# Minibinder variants against the HTH-type transcriptional repressor YvoA

The target was YvoA from Bacillota: MESRIDGGEMEKVKEVRYLAIYKQLKEKIENGEYKQGDKLKTEKELQMEYGVSRDTIRKALANLENEDYIIKRPALGTFVRHKKSDYQLTKLESFTEQMKSRGIRPSSEFVSIELITLQSRHIVRELQLEDTEKCYRITRIRKGDESPMAYEIAYVPQKLCPNMQKYLDDTSSLYQIYEEVYHHKIGDGKIKLEADMPGVEIQKSLGISHDSPVLRMECTTLLEDTTPLYYVECYYIGAKYYFSAVLSRK

Starting binder: GRRRWTFRFPGLLIEVEERNPDDDFNIVGARVRPIRQDDGTVIVDVVVRTRDGETYARTFQLLADNDFIFFSFRLPDGTRFFVTVVRVPN

Folding the sequences together gives this model.
């Protein structure tokens, strides 16, 4: 290996070694060789693998941590982390399932729960409701690792989930309630996505400015018999989320 | 636990509630005022008082076609309280 002559500082040799290790680990995270939530080798194991000092490994890991590629959890180890949450559009998953599969702790804060007759013709049509039928409107702030992620407005026909308000709290998963309390068999969901800018209520609830873009998701979810179970409008903080899918040409 | 204030009016039941697992409740008083509108909407003024003597006010609506509404509020110090308004028979 060629030594670099650049003012004769010994720190430059250390910088090259730790940068090489940092670059290798970063590349493995970015190319998917290390998946989000994977546990990295310990500092001792990395020292042995790369043949370098503890200080060199610590510096490489500190850079990864500062760039949010890893997170240290006391007594548990060091884990791979993705800076921006990826919502993969390969199957219908609850917010709770999405966060848990990525090693992010889900939580929610209720804003309101209402029982109303809908005025929106679009939502009435999506839910196939009669004029006199009532609908729960459930507004929540969805959080990951205590940080706001999305503002969610869910519409659930009362006839399919009578007395639903009794089962709702900040810890509730709507999908779990549909399946375990009401025994609904959930089928397909239709999703529309668009760029949007947050209104005043979303700005306040998510702690974002008027010029912070959001991803507006609209989803109608059906039972297996194609009865509409719920309609949701969800506003994800654009800086924290992207949506992806692997699509086959066949 | 829960600390709850219940207010009964003609056709309305209103509850204000603070929840705290350790029973360390911050809200020491609550007042509500329903203001009925010609179209059947009810404007609800809620005032809570914390143990440090501060008061906080919130206003919201129960629309004519709403059977009930449940709101969650957060005070600047992080205290959460809940307000339920239900239309009931007279």

All structures and binding outcomes here were predicted, with no experimental measurements behind them.

## Phe68→Tyr

The Phe68→Tyr variant ranked lower than the starting design. Phe68, on the binder's sixth strand, had nestled against the target's Leu115, Tyr136 and Gln165. The added hydroxyl may have been hard to accommodate there, but the variant gave no reliable model to check this against, and phenylalanine stayed.

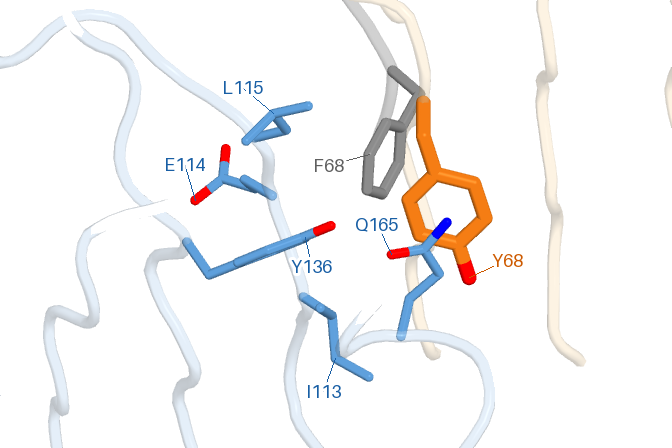
Phe68→Tyr near Leu115, Tyr136 and Gln165, with the old side chain gray, the new one orange and target residues blue. In every panel, a dashed line is a polar contact in that particular model; the discussion ignores those that don't recur across predictions.

## Asp65→Asn

Asp65→Asn was predicted to stabilize the complex and was carried forward. In the loop before strand 6, the aspartate had hydrogen-bonded to target Gln119. Asparagine instead lay against target Ile116 and bonded to the backbone of Thr117, partly through its own main chain, which probably extended the pairing between the chains.

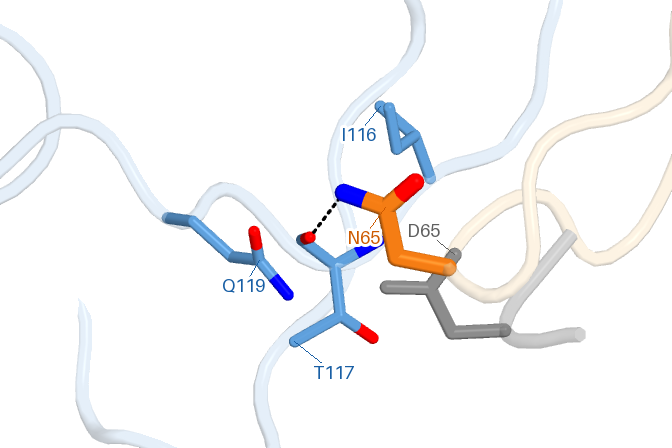
Asp65→Asn beside target Ile116, Thr117 and Gln119.

## Asn65→Phe

At the same position, Asn65→Phe underperformed in silico, so asparagine remained. A phenyl ring cannot replace an amide's hydrogen bonding to target Thr117, but with no dependable placement of the binder, the cause of the loss stayed uncertain.

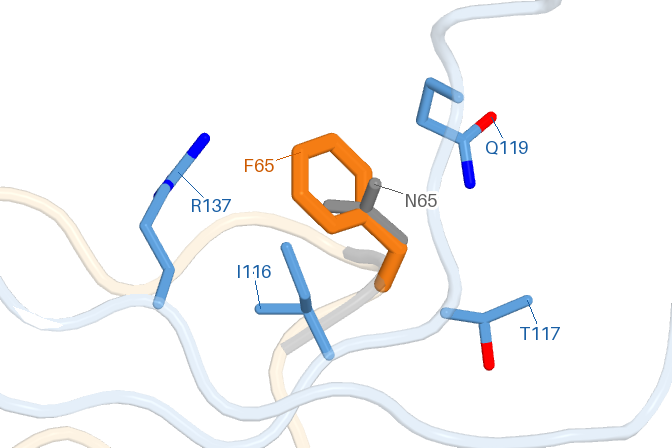
Asn65→Phe with target Ile116, Thr117, Gln119 and Arg137.

## Asn66→Leu and Ser72→Phe

Together, Asn66→Leu and Ser72→Phe ranked far lower than the best design so far and were dropped. The loop residue Asn66 had hydrogen-bonded to target Glu114 and touched Ile116, while Ser72 on strand 6 had rested on target Phe110 and paired with the Val111 backbone. No convincing complex emerged, and either hydrophobic replacement could have been responsible.

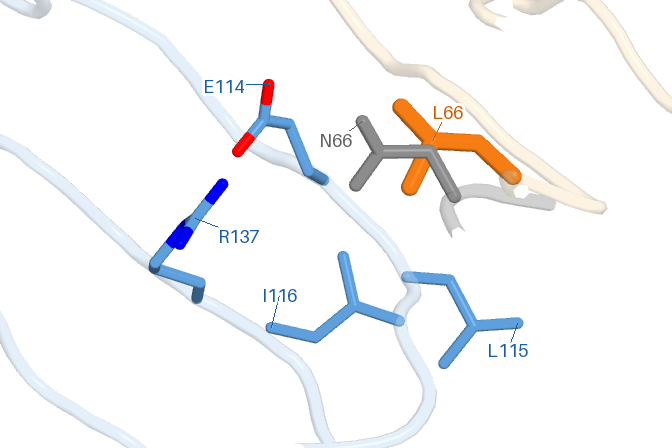
Asn66→Leu near target Glu114, Leu115, Ile116 and Arg137.

## Asp67→Lys

The predicted effect of Asp67→Lys was strongly negative. On strand 6, Asp67 had paired with the backbone of target Leu115 and formed a salt bridge with Lys134. The variant could not be placed reliably, but reversing the charge presumably turned that attraction into repulsion. Aspartate was retained.

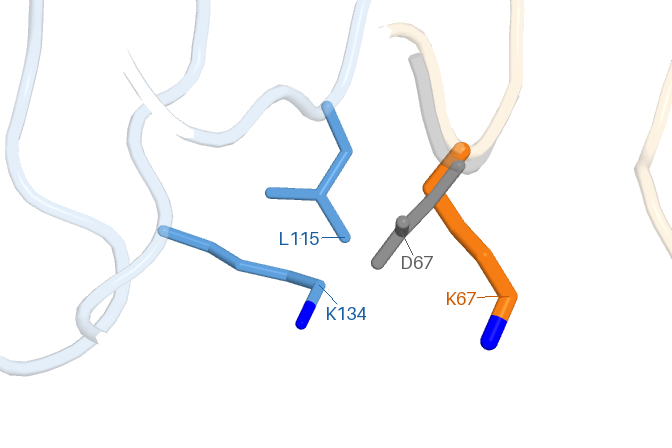
Asp67→Lys beside target Leu115 and Lys134.

## Ile69→Asn

Ile69→Asn was expected to give a much weaker binder and was discarded. Ile69 had leaned against target Glu114, and the asparagine's contacts could not be established. Branched isoleucine suits a β-strand far better than asparagine does, so the swap may have cost both packing and the shape of strand 6.

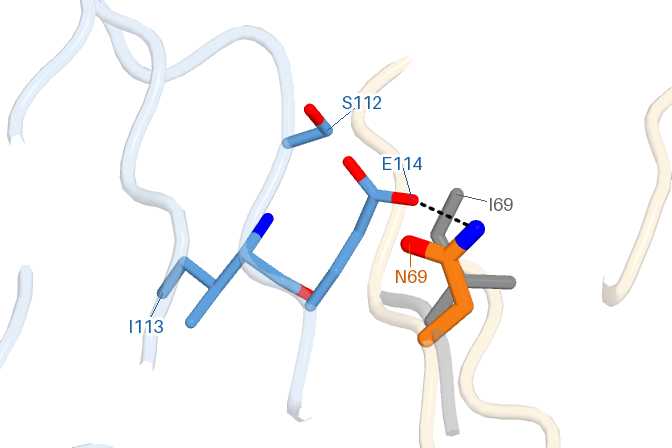
Ile69→Asn with target Ser112, Ile113 and Glu114.

## Asn65→Trp

Asn65→Trp left the ranking essentially unchanged and was not adopted. Tryptophan kept the main-chain bond to target Thr117 and lay against Gln119 in place of Ile116, while binder Phe71 lost contact with target Val111. Since this larger ring was tolerated, bulk alone could not explain the earlier result with phenylalanine.

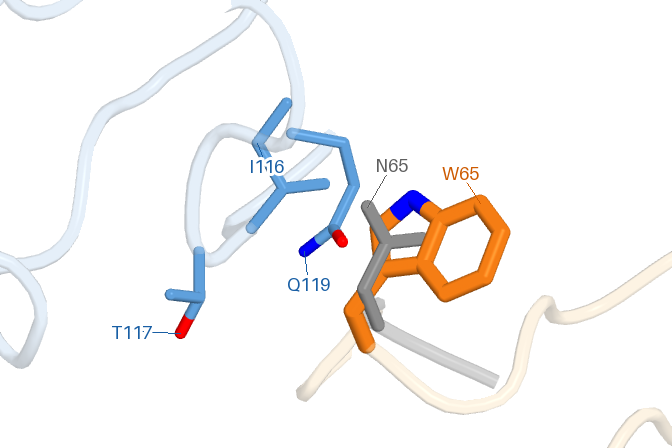
Asn65→Trp near target Ile116, Thr117 and Gln119.

## Arg74→Leu

Arg74→Leu was predicted to destabilize the complex, and arginine stayed. From its place on strand 6, Arg74 had only grazed target Glu109, and leucine made no lasting contact. So small a difference did not explain the loss.

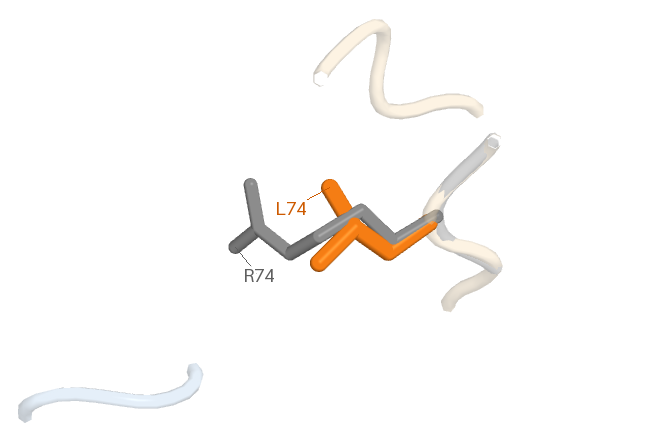
Arg74→Leu, with the old binder overlaid on the new pose and no target residue close enough to draw.

## Asn66→His and Arg74→Asn

The variant combining Asn66→His and Arg74→Asn underperformed badly in silico and was set aside. It replaced the amide that met target Glu114 and Ile116, along with the arginine near Glu109, and yielded no trustworthy bound structure. Both positions had figured in earlier losses, so neither swap could be singled out.

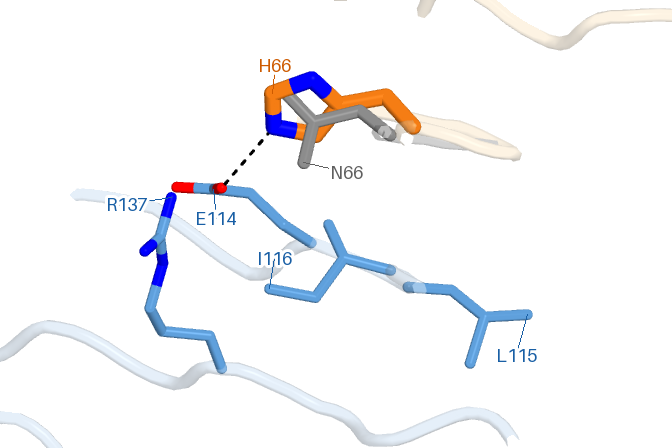
Asn66→His with target Glu114, Leu115, Ile116 and Arg137.

## Phe70→Thr

Phe70→Thr ranked higher and became the best design so far. In the middle of strand 6, threonine kept the backbone hydrogen bond to target Ile113 but gave up the ring's packing against it. Meanwhile, Phe82 on binder strand 7 came into contact with target Phe110. A smaller, strand-friendly side chain may have let the surfaces settle closer together.

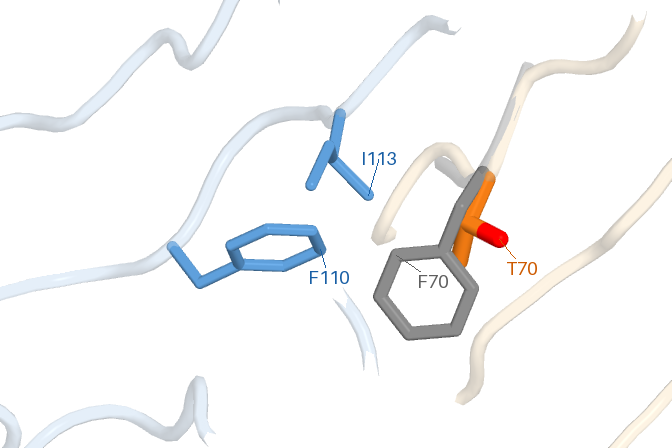
Phe70→Thr beside target Phe110 and Ile113.

## Phe68→Trp and Phe71→Arg

With Phe68→Trp and Phe71→Arg, the design was expected to be a stronger binder, and both swaps were kept. Trp68 preserved the backbone bond to target Leu115 and the packing against Leu115, Tyr136 and Gln165, while also reaching Ile113 and Glu114. Farther along the strand, Phe71 had covered target Val111 and Ser112, whereas arginine only brushed these and Glu201. The broader indole was a plausible source of the gain, as was a positive charge near Glu201, but neither swap was tested alone.

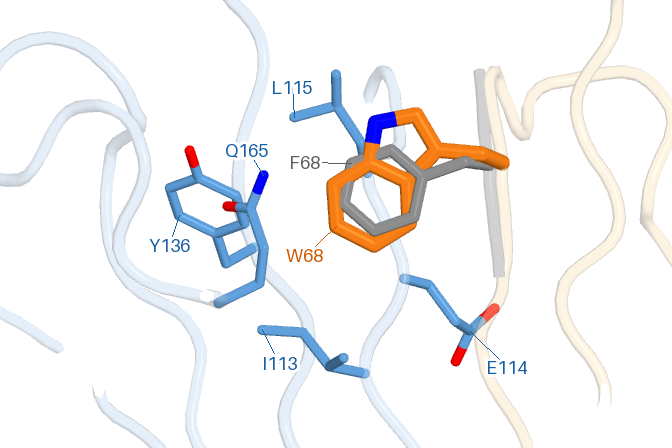
Phe68→Trp among target Ile113, Glu114, Leu115, Tyr136 and Gln165.

## Ser72→Gln

The predicted effect of Ser72→Gln was neutral, so serine remained. Glutamine reproduced the packing against target Phe110 and the hydrogen bonds to the Phe110 and Val111 backbone. A salt bridge appeared between binder Arg74 and target Asp170 without any evident benefit.

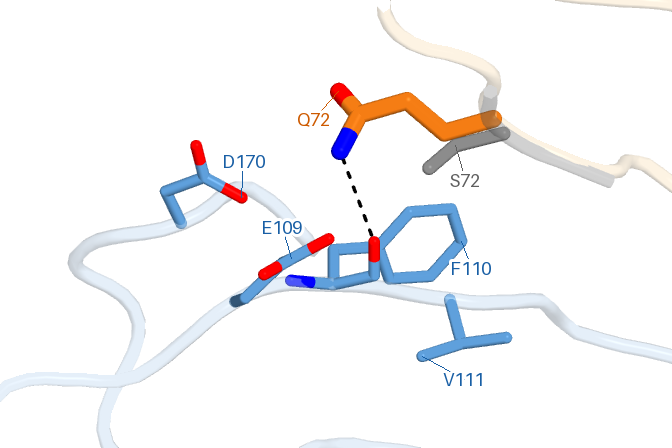
Ser72→Gln near target Glu109, Phe110, Val111 and Asp170.

## Asn66→Ala

Asn66→Ala outperformed the best design so far in silico and was carried forward. Alanine gave up the hydrogen bond to target Glu114 and the packing against Ile116, merely skimming these residues and Leu115. Binder Asn65 also lost its packing against target Ile116, as did Asp67 against target Lys134. The contacts therefore did not account for the gain, though a small residue may have eased the loop's conformation.

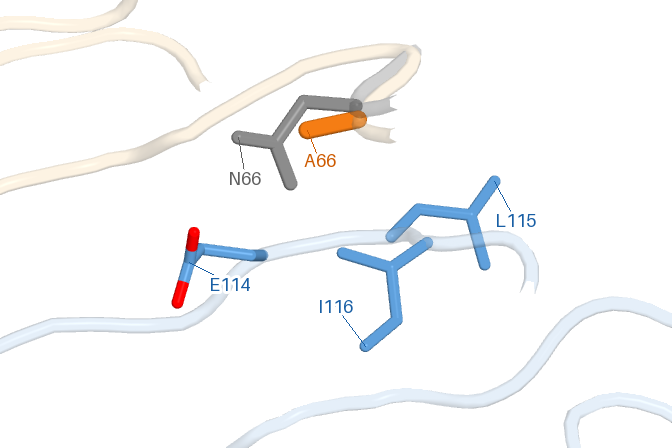
Asn66→Ala beside target Glu114, Leu115 and Ile116.

## Asp67→Glu and Arg74→Met

Asp67→Glu with Arg74→Met ranked about level, and neither was taken up. Glutamate maintained the contacts with target Leu115 and the salt bridge to Lys134, consistent with charge mattering more than length here. Methionine lost the arginine's glancing contacts with target Glu109 and Asp170, and binder Ser72 gained packing against target Val111.

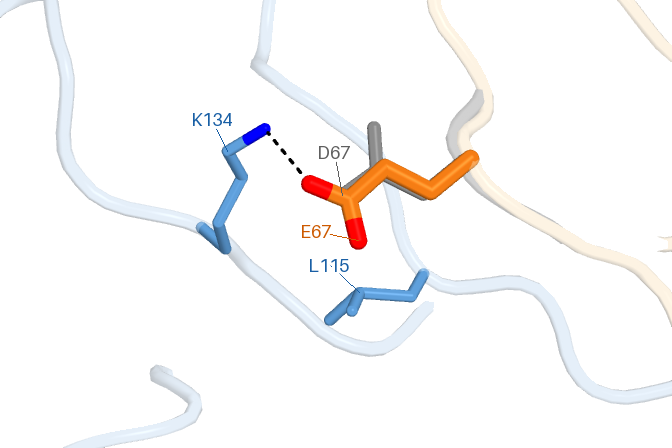
Asp67→Glu with target Leu115 and Lys134.

## Arg74→Lys

Arg74→Lys made no appreciable difference in silico, so arginine stayed. Lysine traded the faint contacts with target Glu109 and Asp170 for a position near the like-charged Lys143, while binder Ser72 again settled against target Val111. Any repulsion was apparently small or offset.

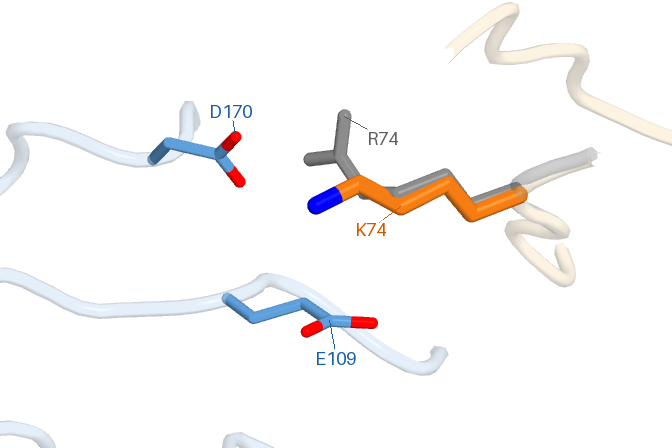
Arg74→Lys with target Glu109 and Asp170.

## Leu63→Phe

Leu63→Phe was predicted neither to stabilize nor to destabilize the complex and was left out. Either side chain at this loop position made only marginal contact with target Glu114 and Arg137, suggesting that it lay at the fringe of the site. Packing between binder Ser72 and target Val111 appeared here too.

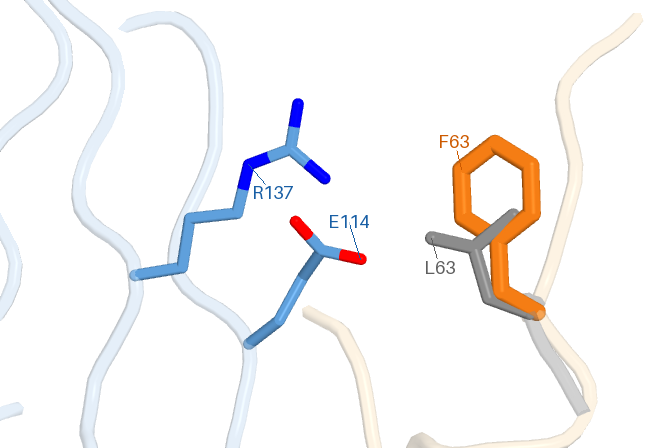
Leu63→Phe near target Glu114 and Arg137.

## Thr70→Ile

The Thr70→Ile variant was expected to bind about as well as the best design so far, and threonine was retained. Isoleucine kept the backbone bond to target Ile113 and added packing against Ile113 and Gln165, with binder Ser72 once more against target Val111. Both threonine and isoleucine are β-branched and smaller than phenylalanine, so shape may have mattered more than polarity.

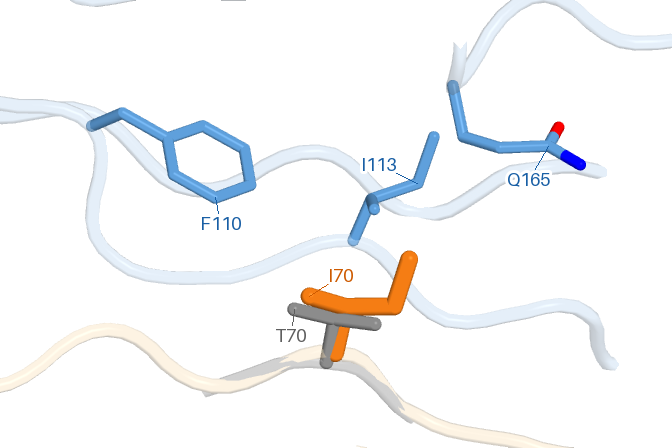
Thr70→Ile beside target Phe110, Ile113 and Gln165.

## The final design and what the predictions favored

The best design overall was: GRRRWTFRFPGLLIEVEERNPDDDFNIVGARVRPIRQDDGTVIVDVVVRTRDGETYARTFQLLANADWITRSFRLPDGTRFFVTVVRVPN

It carried Asp65→Asn, Asn66→Ala, Phe68→Trp, Phe70→Thr and Phe71→Arg, ranked far higher than the start, and had a confidently modelled interface.

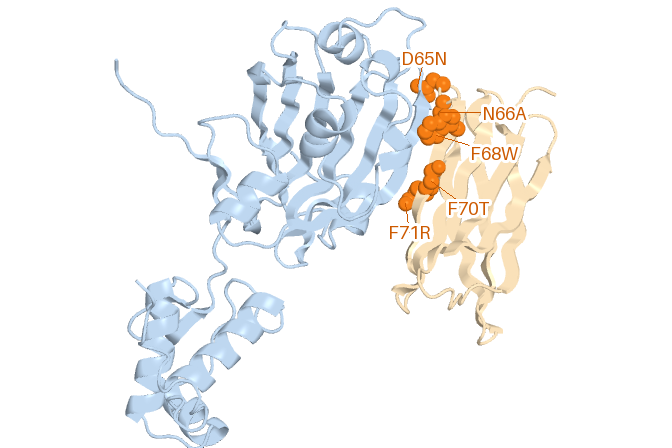
The final complex, with the target pale blue, the binder pale orange and side chains that differ from the start as orange spheres.

The predictions favored a binder that paired its backbone with the target's strand, running from Val111 through Ile113 and Leu115 to Thr117 in the following loop. Binder residues 65 to 72 carried most of this interface. On the neighboring binder strand, Arg80 formed a salt bridge with target Asp170 and Phe82 met target Phe110, though neither was varied.

In the binder's loop, the preferred residues were asparagine at 65, with tryptophan comparable, and alanine at 66. Along the strand, the models favored an acid at 67 facing target Lys134, isoleucine at 69, a compact β-branched residue at 70, and polar serine or glutamine at 72. Tryptophan at 68 and arginine at 71 were supported only as a pair. In the final model, the indole covered the target patch around Leu115 and Tyr136, and the arginine lay on target Val111 and formed a salt bridge with Glu201. Arginine and lysine served equally at the peripheral position 74.

The clearest things to avoid were a positive charge at 67, asparagine at 69, and the combinations of Leu66 with Phe72 and His66 with Asn74. Tyrosine at 68, phenylalanine at 65 and leucine at 74 carried smaller but plain predicted penalties.